Scientist: The target is a Peptidase S24/S26A/S26B/S26C domain-containing protein from Oxalobacteraceae.

Target sequence: MTRLCEVLGITPRWLLYGEAERTTADLLPGAMPVHVTGPDDDGHIQIPMVTLRLQAGVTGFQTETDRRDGGTFGVRKRVIAQKNLSPDKLVAIPVQGESMEPALYDGDIVVIDTADKRPVDGVVFAVNYEGEAIVKRLSRDAGDWWLTSDNIDQRKYHRKICRGEACIIVGRVVLRETLRV

Starting nanobody binder: QVQLVESGGGLVQAGGSLRLSCAVSGRTVSDYDMGWFRQAPGKEREFVAGIEALFEYTYVADSAKGRFTISRDNAKNSVYLQMDSLKPEDTALYYCAAGGRDSERDLDPEDEYDYWGQGTQVTVSS

Here is the predicted structure of the unmutated complex.
């Protein structure tokens, strides 16, 4: 973690300012620069694979490059254009656990649009919930936002209220890559 | 075996509105990327709008942006195309189509869709 993330409680600016022209590489030590062309150079844009975590004194989240996977994930340029995404606002994370089956499986890679933080009923978001980065479907019910899991076992994966500083929306999940058929 | 049945077409004056419906039977609508295509006489079939299964992103062809809206109602197992500010050039046979679920799938090529309805006619008078 850089000094911007830990010593002074400095907010990760790219998560809080949609018009900032900073990329995730500017905020993370050792982060790989976003590159217009990928390793194959076959119409892919490489975006950072990151670890999301809450840092004291910030209102969003902080990202760290996941060095174990080479630090980037390729996304087709046509998909980025079709979804009207800004590549410098995209990050990728692995899904952990079974709570979002069958939409998302453990080990799937999801791409998060950190510029799109407005909650939408029925839409999947990455959220910092009580200090943990999780991927859930938001649901509007009885005047509140709820984090819901797609897994049928609702006793194990019960919904959680998303309110206040304990629940900070990181961004909308816009893509996944899965090895399951 | 999934079946798609379109409805809601008809004759409408320019500037008017129509809402097309696509009823899905035999399978759950949210398992599919869903698209609307249209074919005017003497022309090739073209993409109008699509909605992806997984993350519900919608895509509207440039010719229809700002005028047409696609939506999905899982309780009614249906997809809709709301068409506003209709123009004579929107006159066509409109088809509903269903394809696989893949968030990196392009929604506009017709060969991405495995199942097709028989179409509903929309005619816009000048």
């Amino acid at each position: 973690m850089t000094r911007l993330c830990e010593v002074l409680g400095i907010t990760p600016r790219w998560l809080l300012y949609g018009e900032a022209e900073r990329t995730t590489a500017d905020l993370l030590p050792g982060a790989m620069p976003v590159h217009v062309t990928g390793p194959d150079d076959d119409g892919h844009i490489q975006i950072p694979m990151v670890t999301l975590r809450l840092q004291a004194g910030v209102t969003g989240f902080q990202t760290e490059t996941d060095r174990r996977d080479g630090g980037t994930f390729g996304v087709r340029k046509r998909v980025i254009a079709q979804k009207n995404l800004s590549p410098d606002k995209l990050v990728a994370i692995p899904v952990q656990g079974e709570s979002m089956e069958p939409a998302l499986y453990d080990g799937d890679i999801v791409v998060i649009d950190t510029a799109d933080k407005r909650p939408v009923d029925g839409v999947v978001f990455a959220v910092n919930y009580e200090g943990e980065a999780i991927v859930k479907r938001l649901s509007r019910d009885a005047g509140d936002w709820w984090l819901t899991s797609d897994n049928i076992d609702q006793r194990k994966y019960h919904r959680k209220i998303c309110r206040g500083e304990a629940c900070i929306i990181v961004g909308r999940v816009v893509l996944r890559e899965t090895l399951r058929v | 075996q999934v079946q798609l049945v379109e409805s809601g077409g008809g004759l409408v004056q320019a500037g008017g509105s129509l809402r097309l419906s696509c009823a899905v039977s035999g399978r759950t609508v949210s398992d599919y990327d869903m698209g609307w295509f249209r074919q005017a006489p003497g022309k090739e079939r073209e993409f109008v709008a699509g909605i992806e299964a997984l993350f519900e992103y919608t895509y509207v062809a440039d010719s229809a942006k700002g005028r047409f809206t696609i939506s999905r109602d899982n309780a009614k197992n249906s997809v809709y195309l709301q068409m506003d500010s209709l123009k004579p050039e929107d006159t066509a046979l409109y088809y509903c189509a269903a394809g696989g679920r893949d968030s990196e799938r392009d929604l506009d090529p017709e060969d991405e869709y495995d199942y097709w309805g028989q179409g509903t006619q929309v005619t816009v008078s000048s």

All structures and binding effects here are computed, not measured.

Binder E104 makes a backbone hydrogen bond with target R76. Does E to D at position 104 leave the target bound more firmly?

Colleague: No, far less firmly in the prediction, with no reliable bound pose. Aspartate keeps the charge but is one carbon shorter, so reach may matter.

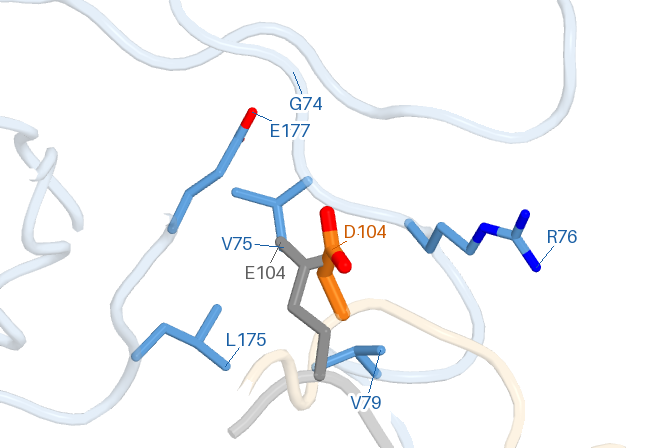
E to D at position 104 near target R76, V79 and E177, with the old side chain gray, the new one orange and target residues blue. The close-ups each come from a single predicted structure, whose polar contacts are dashed; the text goes by what most predictions agree on, which may be fewer bonds.

Scientist: Binder F55 nestles against target L104, V124 and V173 through R176, while binder D106 forms salt bridges with target R76 and R78. What's the verdict on F to P at position 55 with D to S at position 106?

Colleague: Unfavorable: much weaker predicted binding, and no clear docking position. Losing either the hydrophobic packing or the salt bridges could be responsible.

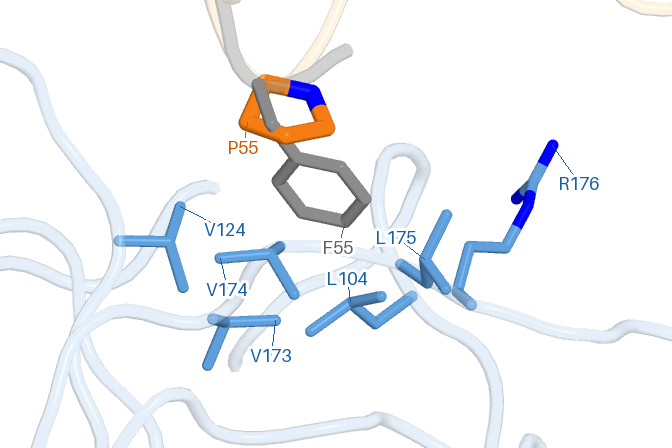
F to P at position 55, overlaid on the reference pose near target L104, V124 and V174.

Scientist: Binder L107 only grazes target Q82. Would L to I at position 107 disrupt binding?

Colleague: Yes, predicted binding is severely disrupted, and the pose becomes uncertain. That faint contact doesn't explain so large a loss.

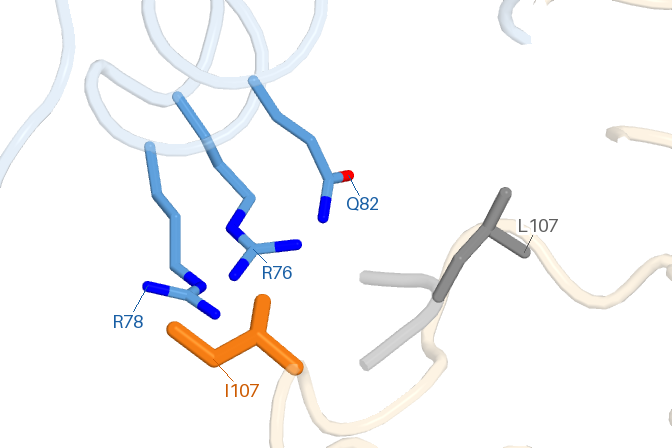
L to I at position 107, overlaid on the reference pose near target R76, R78 and Q82.

Scientist: Binder L54 rests against target A103 and R176. Does L to G at position 54 give a firmer hold?

Colleague: No, the computed hold is far weaker, with no dependable pose. Glycine probably gives up that packing and loosens the CDR2 loop.

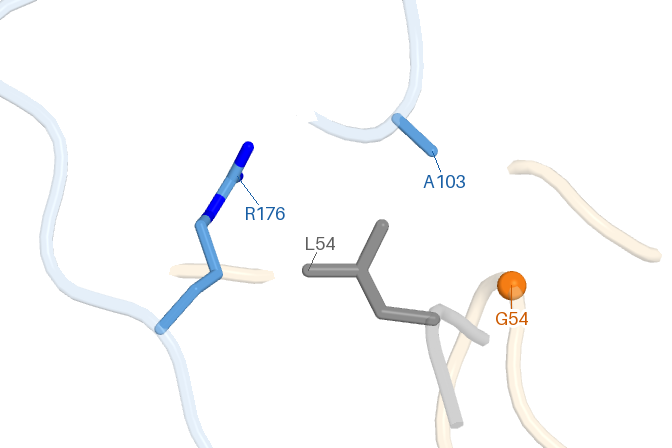
L to G at position 54, overlaid on the reference pose near target A103 and R176.

Scientist: Binder Y57 lies against target K83, R172 and V174. Binder S103 touches target L175 and hydrogen-bonds to the backbone of target R176. What's the verdict on Y to F at position 57 with S to A at position 103?

Colleague: Indifferent: no real predicted change. Binder F57 keeps the same neighbors, suggesting the tyrosine hydroxyl is dispensable, while binder A103 has no lasting contact. Binder F55 also loses target V124, and binder D106 its bridge to target R76.

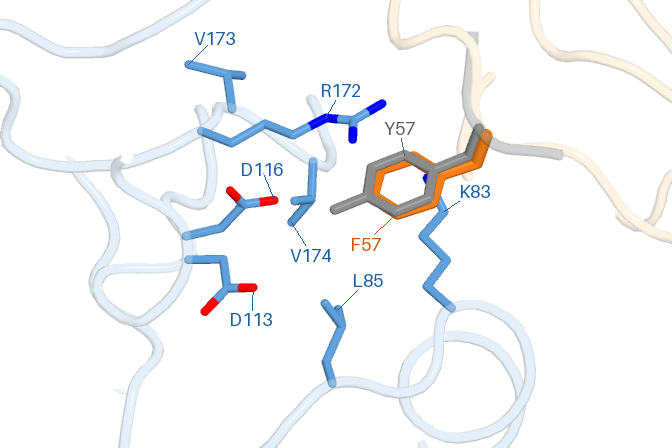
Y to F at position 57, near target K83, R172 and V174.

Scientist: Binder E56 brushes target G122 and R172. Would E to D at position 56 disrupt binding?

Colleague: No, it enhances predicted binding, and this design replaces the starting one as the reference. Binder D56 adds a light touch on target V123, and binder S103 gains a backbone hydrogen bond with target K83, so the benefit may be indirect.

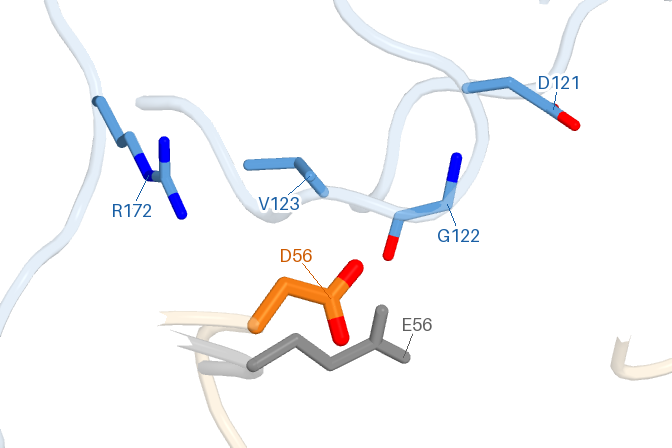
E to D at position 56, near target G122, V123 and R172.

Scientist: In this reference, binder E104 leans on target V79. Does E to D at position 104 bind the target more firmly here?

Colleague: No, less firmly, as modelled. Binder D104 just skims target R76, the pose shifts, and binder S103 loses its bond with target K83. Again, the shorter side chain seems to fit less well.

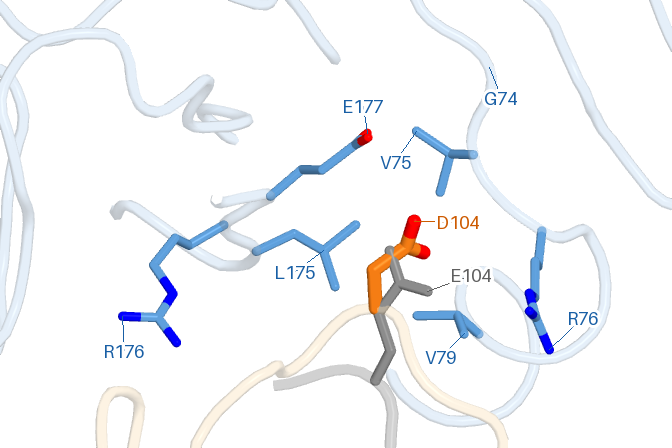
E to D at position 104, near target R76, V79 and E177.

Scientist: Binder L54 still sits against target A103 and R176. What's the verdict on L to V at position 54?

Colleague: Unfavorable: predicted binding is much weaker, with no convincing pose. Valine is hydrophobic too, so alongside glycine this suggests that leucine's length matters.

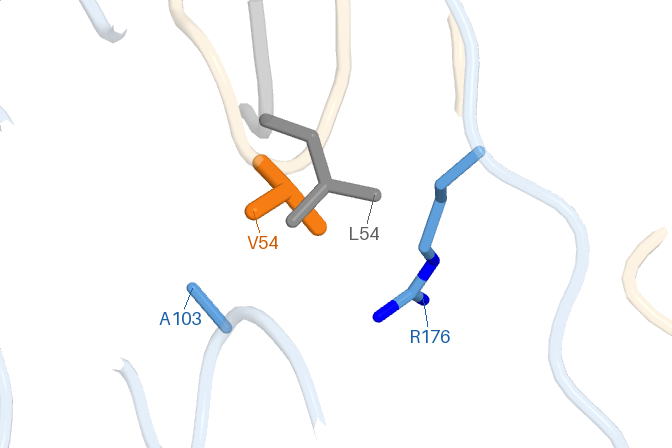
L to V at position 54, overlaid on the reference pose near target A103 and R176.

Scientist: Binder R101 lightly touches target P102, A103 and R176. Would R to G at position 101 disrupt binding?

Colleague: Yes, heavily in the prediction, leaving no trustworthy pose. Those slight contacts don't account for it, though glycine might make the CDR3 loop too flexible.

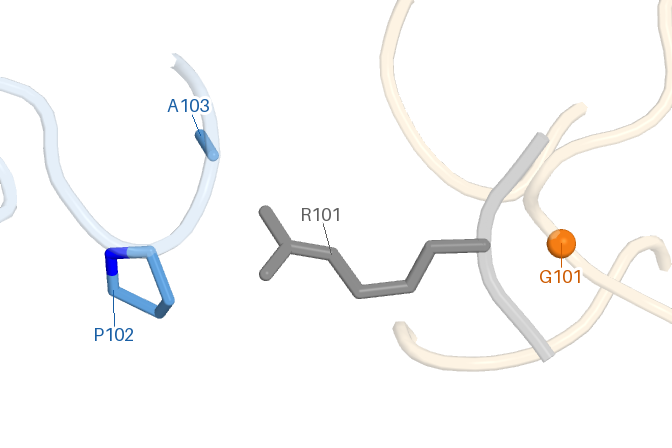
R to G at position 101, overlaid on the reference pose near target P102 and A103.

Scientist: Binder D106 lies against target R78 and forms a salt bridge with it. Does D to Y at position 106 tighten binding?

Colleague: No, binding is expected to weaken. Binder Y106 covers target R76, R78 and V79 and hydrogen-bonds to that R76, while binder R101 bonds to the backbone of target P102. These gains may not repay losing the salt bridge and binder S103's bond with target K83.

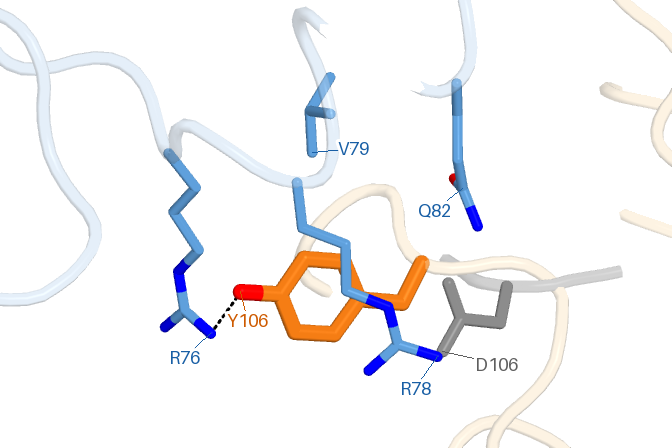
D to Y at position 106, near target R76, R78 and V79.

Scientist: Binder Y57 contacts target K83, R172 and V174, and binder D106 pairs with target R78. What's the verdict on Y to F at position 57 with D to F at position 106?

Colleague: Favorable: stronger predicted binding, so both mutations enter the reference. Binder F57 keeps its neighbors, binder F106 spreads across target R76, R78 and V79, and binder L107 gains a backbone hydrogen bond with target Q82. A ring can suit valine and the flat faces of arginines, yet tyrosine at 106 lost ground, so the hydroxyl may matter. Neither mutation can be credited alone.

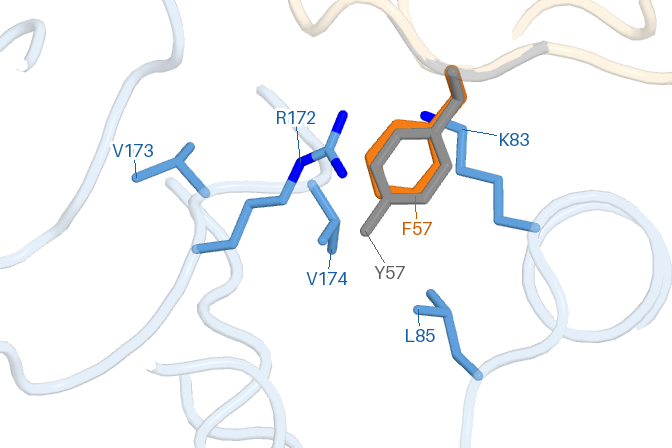
Y to F at position 57, with the old binder overlaid on the new pose near target K83, R172 and V174.

Scientist: With those rings against target K83, R172 and V174 and target R76, R78 and V79, would F to W at position 57 with F to Q at position 106 disrupt binding?

Colleague: Yes, computed binding drops sharply. The pose moves, binder W57 retains only target K83, and binder Q106 touches and hydrogen-bonds to target R78 alone. Tryptophan may be too bulky, or glutamine may cover too little.

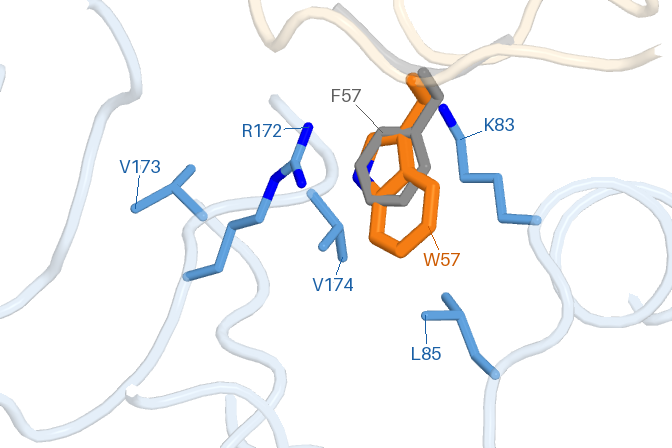
F to W at position 57, near target K83, R172 and V174.

Scientist: Binder L107 has that backbone hydrogen bond with target Q82. I'm curious whether L to Y at position 107 holds the target more firmly.

Colleague: Yes, more firmly by prediction, making this the reference. Binder Y107 only brushes target Q82, but binder R105 gains a backbone hydrogen bond there. Binder Y59 now meets target K83, and binder R101 bonds to the backbone of target P102. Tyrosine may help by settling the loop.

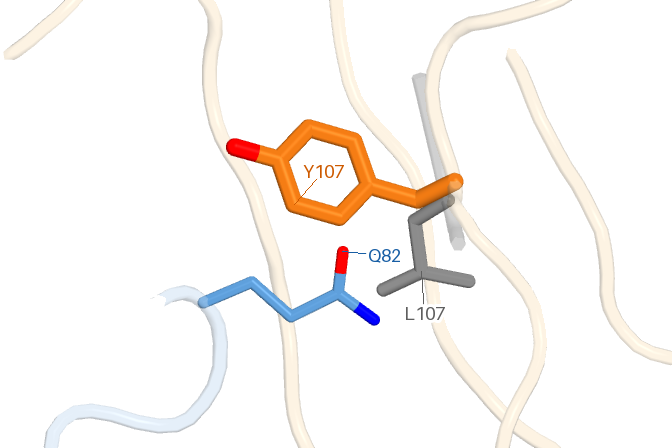
L to Y at position 107, near target Q82.

Scientist: Binder F57 still touches target K83, R172 and V174, and binder F106 target R76, R78 and V79. What's the verdict on F to M at position 57 with F to Y at position 106?

Colleague: Unfavorable: far weaker modelled binding, without a well-defined pose. Methionine lacks the flat ring, and tyrosine at 106 fared poorly before, so either could contribute.

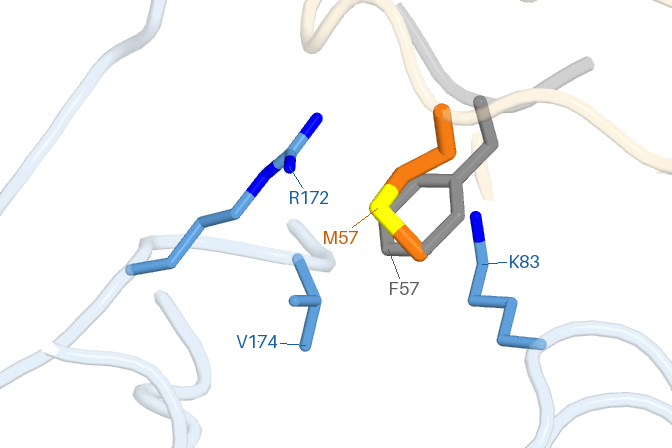
F to M at position 57, near target K83, R172 and V174.

Scientist: Binder T58 has no persistent target contact, and binder P109 just reaches target R78. Would T to R at position 58 with P to E at position 109 disrupt binding?

Colleague: No, predicted binding improves, and both join the reference. Binder R58 makes no stable contact either, while binder E109 lies against target R78 and forms a salt bridge. That pairing is a plausible reason, though the mutations aren't separated.

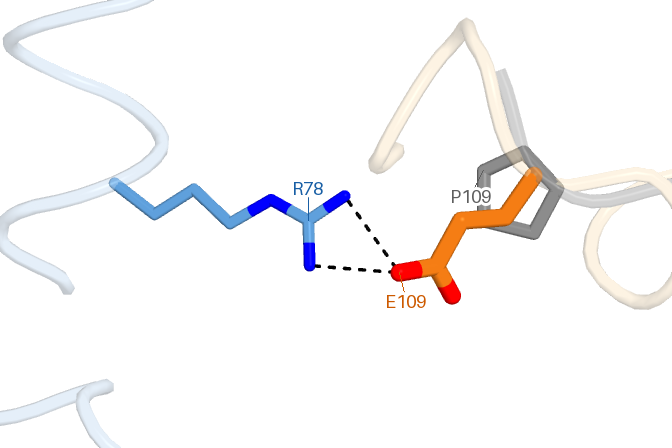
P to E at position 109, near target R78.

Scientist: Binder D56 grazes target V123 and R172. Does D to S at position 56 bind the target more firmly?

Colleague: No, about as firmly in the prediction, so the reference stays. Binder S56 skims the same residues plus target G122, suggesting that charge isn't essential here.

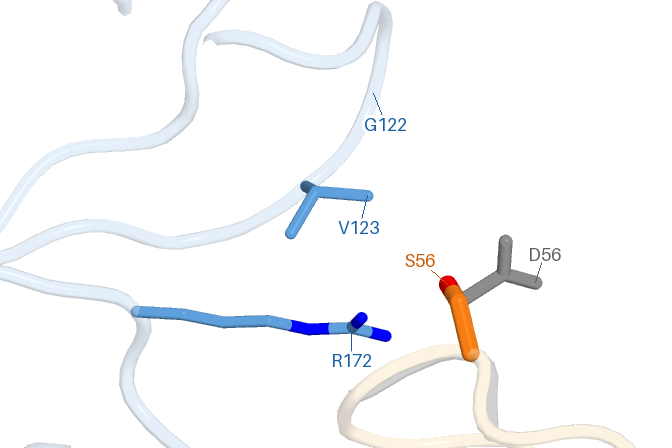
D to S at position 56, near target G122, V123 and R172.

Scientist: Which design is best overall?

Colleague: The current reference, predicted to bind far better than the start, with a confidently modelled interface. It carries binder D56, F57, R58, F106, Y107 and E109.

Final sequence: QVQLVESGGGLVQAGGSLRLSCAVSGRTVSDYDMGWFRQAPGKEREFVAGIEALFDFRYVADSAKGRFTISRDNAKNSVYLQMDSLKPEDTALYYCAAGGRDSERFYDEEDEYDYWGQGTQVTVSS

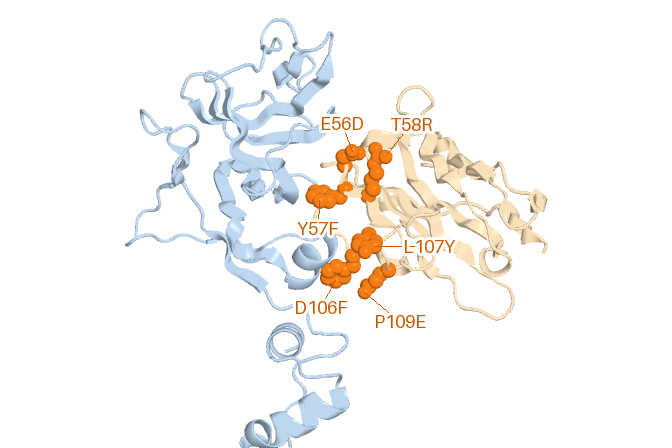
The final complex, with the target pale blue, the binder pale orange and side chains that differ from the start as orange spheres.

Scientist: What does this target want from a binder?

Colleague: In CDR2, the predictions favor well-fitted hydrophobic side chains: binder L54 against target A103 and R176, binder F55 on the patch around target L104, V124 and V174, and binder F57 against target K83, R172 and V174. Binder E52 adds a salt bridge with target K83.

In CDR3, they favor binder F106 across target R76, R78 and V79, with acidic binder D108 and E109 pairing with target R78. They also favor binder Y107 beside target Q82 and the long side chains of binder R101 and E104.

They disfavor shortening binder positions 54, 101 or 104, isoleucine at 107 and tyrosine at 106. Proline at 55, tryptophan or methionine at 57, and serine or glutamine at 106 also look risky, though each appears only alongside another mutation.